Changing an antibody Fv against bacterial thioredoxin

The surface this Fv covers on bacterial thioredoxin is a largely hydrophobic patch of loops beside the redox-active cysteine pair, edged by helices, a strand and a few charged side chains.

Target sequence: MIIELTKENFDREVLDARIPAMVDFWAAWCGPCRMIMSIIDELSVEYEGRVKIGKLNVDENRDIAIKYEIMSIPTLKFFKEGKVVDEIVGLVSKDVLKKKLEGMIGV

Starting Fv: VH: EVQLQQSGAELVRAGSSVKMSCKASGYDFEDYYINWVKQRPGQGLEWIGYILPVNGRTKYNEKFKGKTTLTVDKSSSTAYMQLRSLTSEDSAVYFCARQELFDSDSALMYWGQGTTLTVSS VL: DIQMTQTTSSLSASLGDRVTISCRASQDLYYRLNWYQQKPDGTVSLLIYYASKLESGVPSRFSGSGSGTDYSLTISNLEQEDIATYFCQQLQRYRLTFGGGTKLEIK

Folding the sequences together gives this model.
């Protein structure tokens, strides 16, 4: 299940998570963001319980987007133990995303 | 209308410093990165760095670290670039440009007219 | 360390010609490539963003294409006002890099 992230829950859901997290930074007007969302939906099922998967609307949560230096969208930020450990900017294949997620889990 | 108005041409001696300005109007100055770009005569565009006015955060092209300092004055909606230890290699046109945030692939949509710097020995 | 290469530094063409300007990156850009026009008076304008999207007010004779490391700007019906230097540009990992430029002249 994809978590709707906001400034109110970001720290609890992402920074305090006991498992790795992937955050999708997006906006409604962003065509490429919609194209990657179907891939992220599939991964949220495949990695349930092993990786938290969330999305954050940059128009509604501008302060968080600036804090993490988001300059273009879509951007995926990967978190482990409260720290950013990797990022992907733009469209990528499901296989690339799976490799990143497997690396965070340690397999 | 978004406008970036740059300060006038400078003629300075080698070894000195110069500070040039970029006055913004027509938008919320604090909310957009200001980038600086160098162009030597007959050559291409070279990125110097950016500053975000709301918090003063900067990033520099490694080539320009130590050479340049980017600052802002929020009360006058003005960005500044200081160049120090000037040499003839610093003779160029310098542009400021507003970087879009999230929109238009964060492109440099609005440019100032450029400030020409000439460094004499 | 992304390098942007425009191998053609200058190009001469006739009015009405179809002109193509190439840009190659040292790494995959995932369509995050912009095109700028610099007029002879020094004025710089954004033409195209996300490899193929026309900025508002840009004539439809301009188009962008490409993927991966190879991108192109095409002018389908060259006009006198198109005399300019054209730069490609990328933004990845907080660094902006420009191609060396292609100067377009009318025969």
């Amino acid at each position: 299940m994809i978590i709707e992230l906001t400034k109110e829950n970001f720290d609890r859901e992402v920074l305090d998570a006991r498992i790795p997290a992937m955050v999708d930074f997006w906006a409604a007007w962003c065509g490429p963001c919609r194209m990657i969302m179907s891939i992220i939906d599939e991964l949220s099922v495949e990695y349930e319980g092993r990786v938290k998967i969330g999305k954050l609307n940059v128009d509604e949560n501008r302060d968080i987007a600036i804090k993490y230096e988001i300059m273009s969208i879509p951007t995926l930020k990967f978190f482990k133990e409260g720290k950013v450990v990797d990022e992907i900017v733009g469209l990528v294949s499901k296989d690339v995303l799976k490799k990143k997620l497997e690396g965070m889990i340690g397999v | 209308e978004v406008q970036l108005q740059q300060s006038g041409a400078e003629l300075v001696r080698a070894g000195s410093s110069v500070k040039m300005s970029c006055k913004a109007s027509g938008y919320d100055f604090e909310d957009y990165y200001i980038n600086w770009v160098k162009q030597r005569p007959g050559q291409g565009l070279e990125w110097i760095g950016y500053i975000l006015p709301v918090n003063g955060r900067t990033k520099y092209n490694e080539k320009f670290k130590g050479k340049t300092t980017l600052t802002v004055d929020k009360s006058s909606s003005t960005a500044y670039m200081q160049l120090r230890s000037l040499t003839s290699e610093d003779s160029a046109v310098y542009f400021c440009a507003r970087q879009e945030l999230f929109d238009s692939d964060s492109a440099l949509m609005y440019w100032g007219q450029g400030t020409t710097l000439t460094v004499s020995s | 360390d992304i390098q942007m290469t425009q191998t053609t530094s200058s190009l001469s063409a006739s009015l009405g010609d179809r002109v193509t300007i190439s840009c190659r990156a040292s790494q995959d850009l995932y369509y995050r490539l912009n095109w700028y026009q610099q007029k002879p008076d020094g004025t710089v304008s954004l033409l195209i963003y996300y490899a193929s999207k026309l900025e508002s007010g840009v004539p439809s004779r301009f188009s962008g294409s490409g993927s991966g490391t190879d991108y192109s700007l095409t002018i389908s019906n060259l006009e006198q006002e198109d005399i300019a230097t054209y730069f490609c540009q990328q933004l990845q990992r907080y660094r902006l890099t420009f191609g060396g430029g292609t100067k377009l002249e009318i025969k």

All structures and outcomes here were computed, so experiments might tell a different story. Binder residues carry HC (heavy chain) or LC (light chain), and residues without a prefix are the target's. Numbering is sequential along each chain.

At the start, HC F102 in CDR-H3 lay against W29, V58, A65 and I70. HC Y33, HC Y50 and LC Y94 gathered around M71, and HC R57 formed a salt bridge with E69. Each round tested a change on the best design so far, the incumbent.

Round 1. HC S104L was predicted to enhance affinity. Neither serine nor leucine at this CDR-H3 position held a steady contact with the target, so the contacts don't explain the gain. The variant became the incumbent.

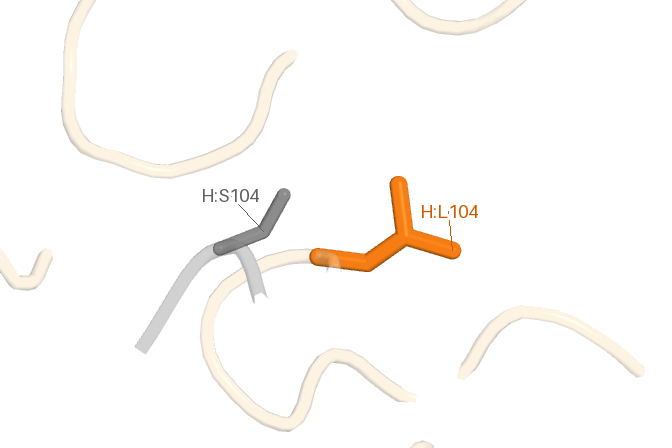
HC S104L, with the old side chain in gray and the new one in orange; target residues are blue in the close-ups, but none is near enough to appear here. Throughout, dashed lines are the polar contacts of just the one model drawn; only those that persist from model to model count as bonds in the text.

Round 2. HC D103S against the incumbent: the predicted advantage went to the variant. The aspartate had only grazed W29, whereas the serine's backbone hydrogen-bonded to the backbones of M71 and I73. HC L104 also settled onto P32, while HC F102 lost its packing against I73. A small, uncharged side chain probably let CDR-H3 lie closer along this target loop. The change was kept.

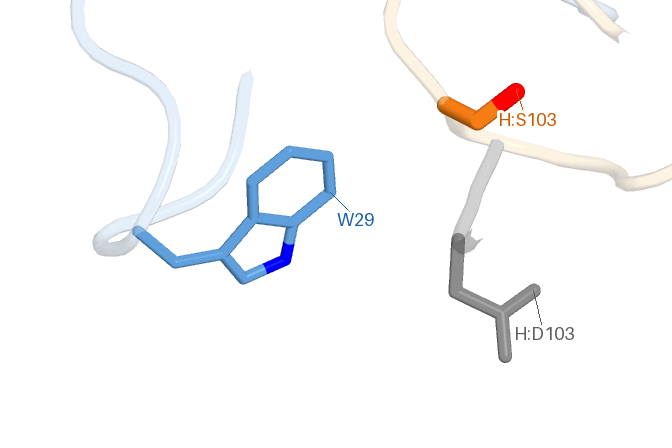
HC D103S with target W29.

Round 3. HC V54L, placed in the incumbent, left predicted binding about where it was. Valine in this CDR-H2 position only brushed I66, and the longer leucine did no more. The valine stayed.

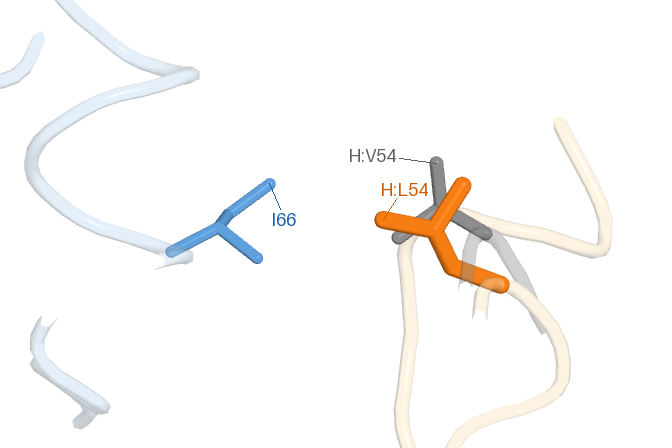
HC V54L with target I66.

Round 4. HC S103W was predicted to reduce affinity sharply. Tryptophan rested against R62, but the backbone hydrogen bonds to M71 and I73 disappeared, and HC L101 came off M71. The indole was probably too large for the snug arrangement that serine allowed. The change was dropped.

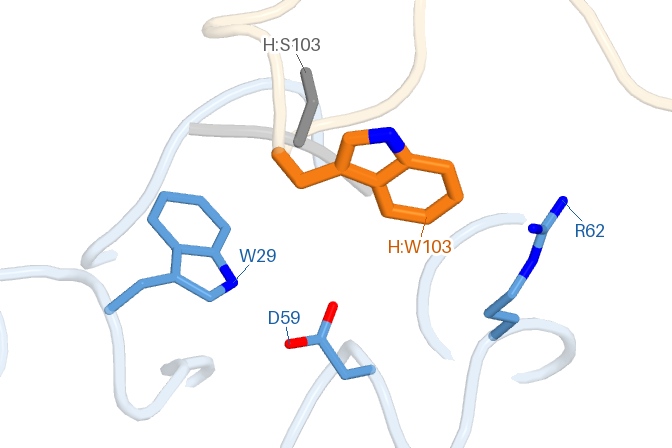
HC S103W with target W29, D59 and R62, the old binder overlaid on the new pose.

Round 5. HC S106R against the incumbent: the model favored the incumbent, which stayed. Serine had hydrogen-bonded to the backbones of M71 and S72, while arginine found no stable partner. The rest of CDR-H3 shifted too. HC F102 traded its backbone bond with M71 for one with I73 and reached I66, HC S103 lost its bond to I73 and leaned on W29, and HC L101 left M71. This suggests that the loop had little room for a long, charged side chain.

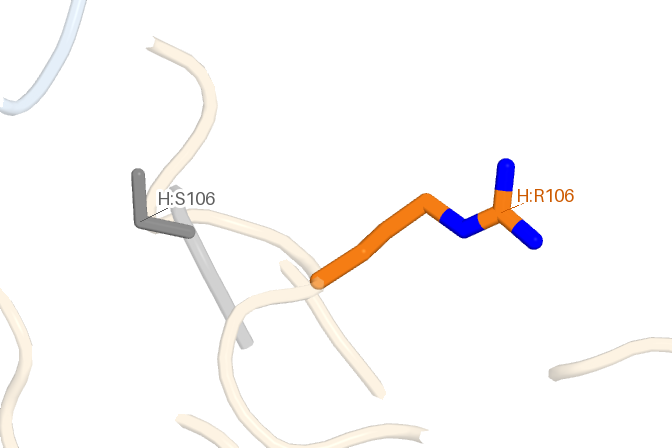
HC S106R, the old binder overlaid on the new pose, with no target residue near enough to draw.

Round 6. Putting HC Q99W into the incumbent shifted predicted binding very unfavorably, and it was discarded. The glutamine, at the base of CDR-H3, had made only glancing contact with M71. Crowding by tryptophan is plausible, but the variant could not be placed reliably on the target, so the cause is uncertain.

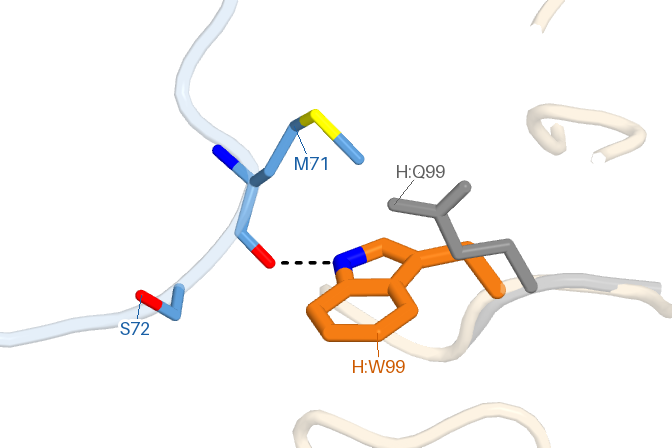
HC Q99W with target M71 and S72.

Round 7. HC S103Y came out as strongly affinity-reducing in the model. Tyrosine packed against W29 and hydrogen-bonded to D59, but gave up the backbone bonds to M71 and I73. HC F102 moved from R62 onto W29 and I73, HC L101 lost M71, and HC L104 lost P32. As with tryptophan, the ring seems to have won contacts of its own by displacing the loop. Serine was retained.

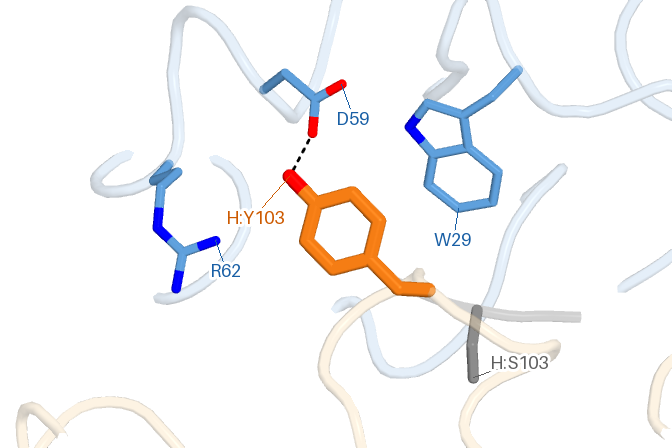
HC S103Y with target W29, D59 and R62.

Round 8. Between HC R57H and the incumbent, the incumbent had the predicted advantage and stayed. This CDR-H2 arginine had packed against E69, formed a salt bridge with it and hydrogen-bonded to the backbone of I66. Histidine still touched E69 and hydrogen-bonded to it but, being shorter and mostly neutral, replaced neither the salt bridge nor the bond to I66. A new hydrogen bond from LC R32 to the I73 backbone apparently did not compensate.

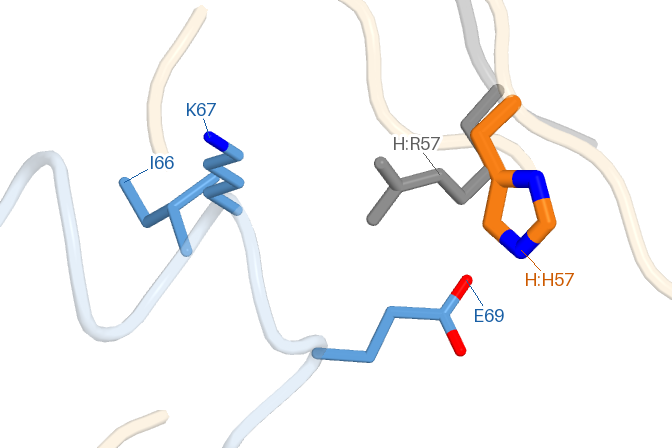
HC R57H with target I66, K67 and E69.

Round 9. HC L101F, introduced into the incumbent, moved predicted binding far in the wrong direction and was dropped. Leucine had packed against M71, and a rigid ring may not fit the same space in CDR-H3. That remains a guess, because the model found no dependable pose for the variant.

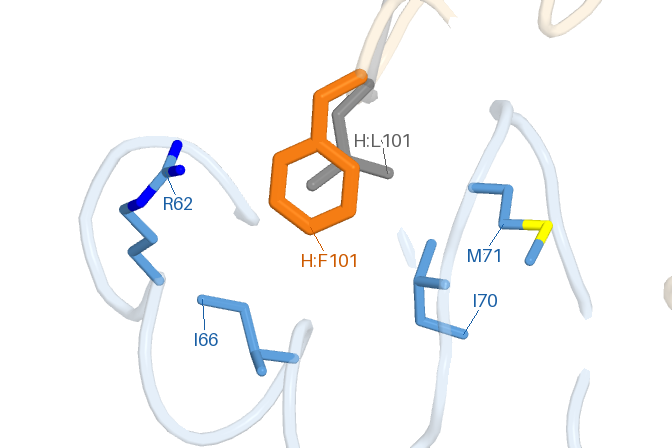
HC L101F with target R62, I66, I70 and M71.

Round 10. HC R57D was predicted to lower affinity. Aspartate lost all of the arginine's interactions with I66 and E69 and put a negative charge next to E69. Elsewhere, LC R93 ended up near K77, another like-charge pairing. Together with round 8, this suggests that the site prefers a long, positive side chain. The arginine stayed.

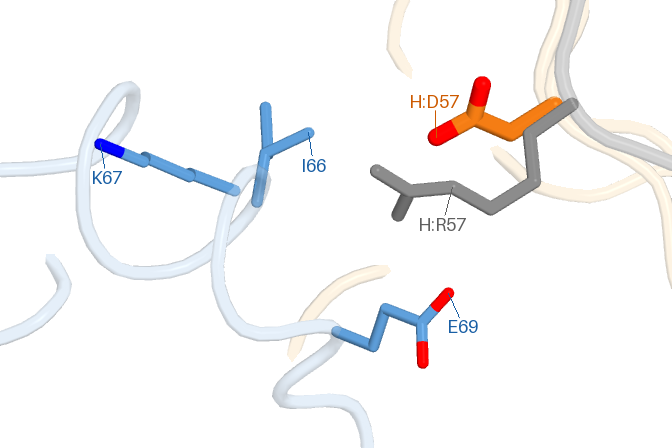
HC R57D with target I66, K67 and E69.

Round 11. HC S103T against the incumbent: predicted binding favored the variant, which took over. Threonine kept the backbone bond to I73 but not the one to M71, and HC S106 also lost its hydrogen bond to the M71 backbone. The contacts therefore don't account for the improvement. Threonine's branched side chain may have steadied the loop while remaining small.

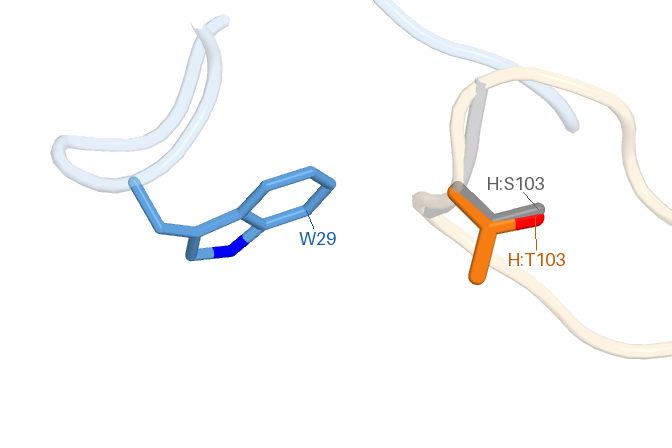
HC S103T with target W29.

Round 12. HC F102A, made in the incumbent, weakened predicted binding greatly. The phenylalanine had nestled among V58, R62, A65, I66 and I70, with a backbone bond to M71. Alanine touched only M71 and S72. HC T103 lost its bond to I73 and turned to W29 and D59, HC L101 left M71 and HC L104 left W29, though HC S106 regained its bond to M71. The ring appears to anchor the whole loop in a mostly hydrophobic pocket, and it was retained.

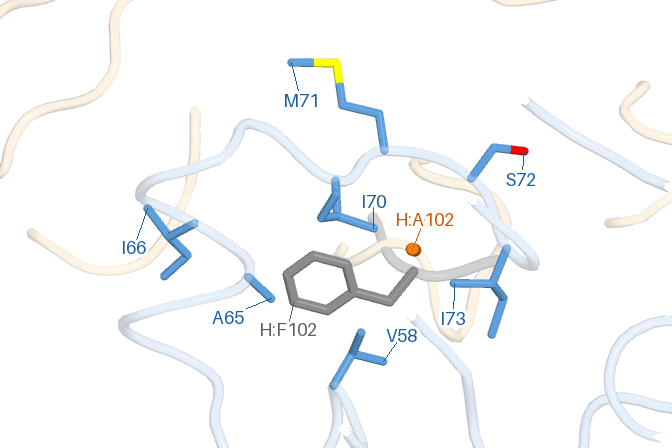
HC F102A with target V58, A65, I66, I70, M71, S72 and I73.

Round 13. LC Y31N was roughly affinity-neutral in the model. Neither side chain at this CDR-L1 position engaged the target consistently, which fits the lack of effect. The incumbent stood.

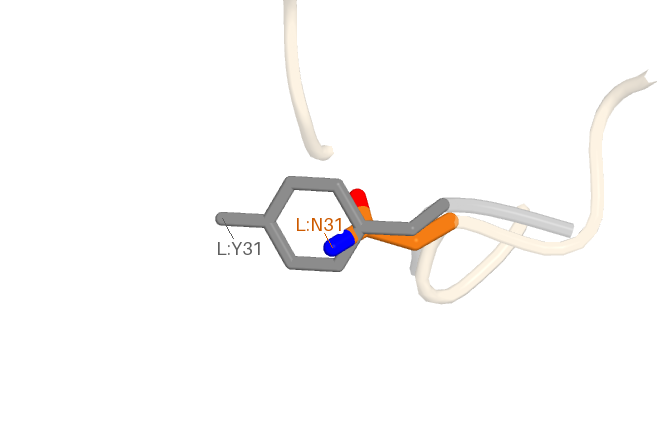
LC Y31N, with no target residue near enough to draw.

Round 14. HC E30T against the incumbent was essentially a predicted tie. This CDR-H1 position had no lasting target contact before or after, so removing its charge seemed to matter little. The change was not carried forward.

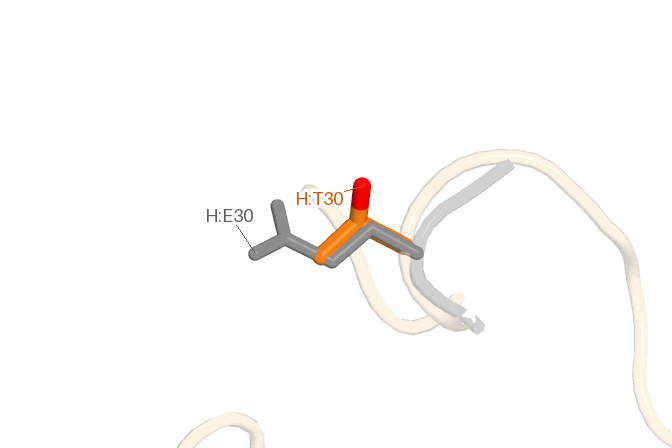
HC E30T, with no target residue near enough to draw.

Round 15. HC S106G, placed in the incumbent, shifted predicted binding favorably and was kept. Serine had by now been resting against M71, while glycine made no steady contact. Around it, HC D31 gained a salt bridge with R62, HC K59 took over the E69 salt bridge from HC R57, HC L101 moved from M71 to I66, and HC F102 lost its backbone bond to M71. Arginine had also lacked contacts here yet fared worse, so glycine's small size or flexibility may be what let the interface resettle.

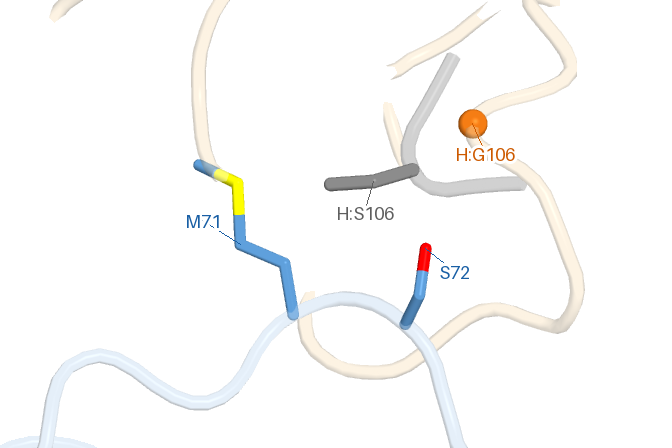
HC S106G with target M71 and S72.

Round 16. HC T103N was predicted to cut affinity steeply. In the incumbent, threonine had backbone bonds to both M71 and I73 and also packed against M71. Asparagine kept both bonds but lost the packing, and LC L91 came away from M71 too. The backbone bonds alone were evidently not enough, and a larger, more polar side chain may sit poorly beside the methionine. Threonine stayed.

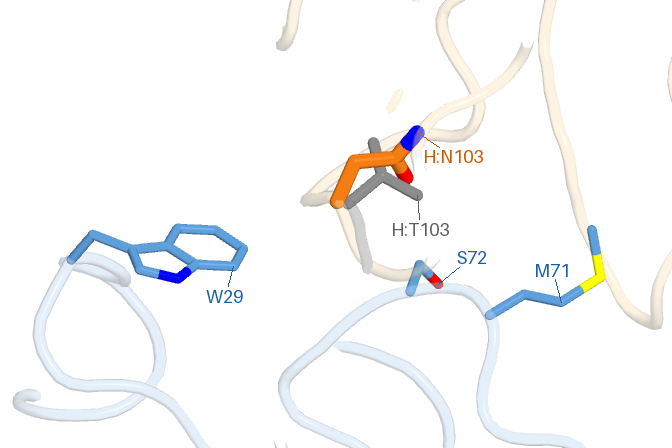
HC T103N with target W29, M71 and S72.

The best design overall was the one from round 15, which differed from the start by HC D103T+S104L+S106G, all in CDR-H3. Its predicted binding was far better than that of the starting Fv, and its interface was modelled with confidence.

Final Fv: VH: EVQLQQSGAELVRAGSSVKMSCKASGYDFEDYYINWVKQRPGQGLEWIGYILPVNGRTKYNEKFKGKTTLTVDKSSSTAYMQLRSLTSEDSAVYFCARQELFTLDGALMYWGQGTTLTVSS VL: DIQMTQTTSSLSASLGDRVTISCRASQDLYYRLNWYQQKPDGTVSLLIYYASKLESGVPSRFSGSGSGTDYSLTISNLEQEDIATYFCQQLQRYRLTFGGGTKLEIK

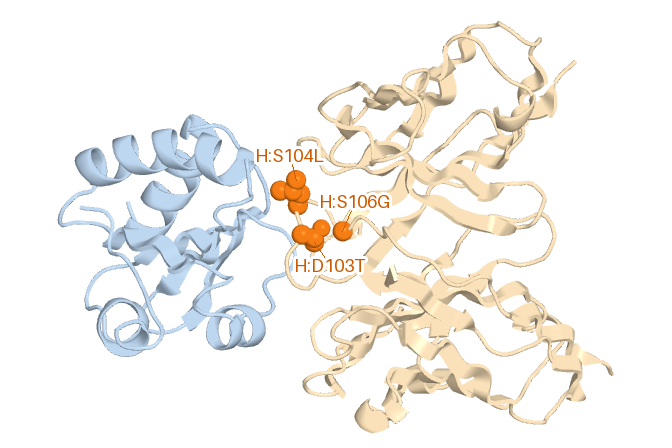
The whole final complex, with the target in pale blue, the binder in pale orange and the side chains that differ from the start as orange spheres.

For this target, the predictions favor a large aromatic anchor, HC F102, in the pocket lined by W29, V58, R62, A65 and I70. Next to it, HC 103 does best with a small hydroxyl-bearing residue, threonine ahead of serine, whose backbone pairs with M71 and I73. Leucine suits HC 101, against I66, and HC 104, where it ended up covering W29, C30 and P32. Glycine is preferred at HC 106.

In the final model, M71 was surrounded by HC Y33, HC Y50, LC L91 and LC Y94, and LC Y50 lay on P32. Opposite charges met at the rim: HC D31 with R62, HC K59 with E69 and LC R93 with E87. None of these binder positions was varied, so their individual worth is untested. Arginine, which reached the I66 backbone, was the best residue tried at HC 57.

The predictions argue against shrinking the anchor, placing a negative charge near E69, and using aspartate or asparagine at HC 103. They also disfavor added bulk in CDR-H3: aromatics at HC 103, arginine at HC 106 and, with less structural support, rings at HC 99 and HC 101. The peripheral changes tried at HC 30, HC 54 and LC 31 made little predicted difference.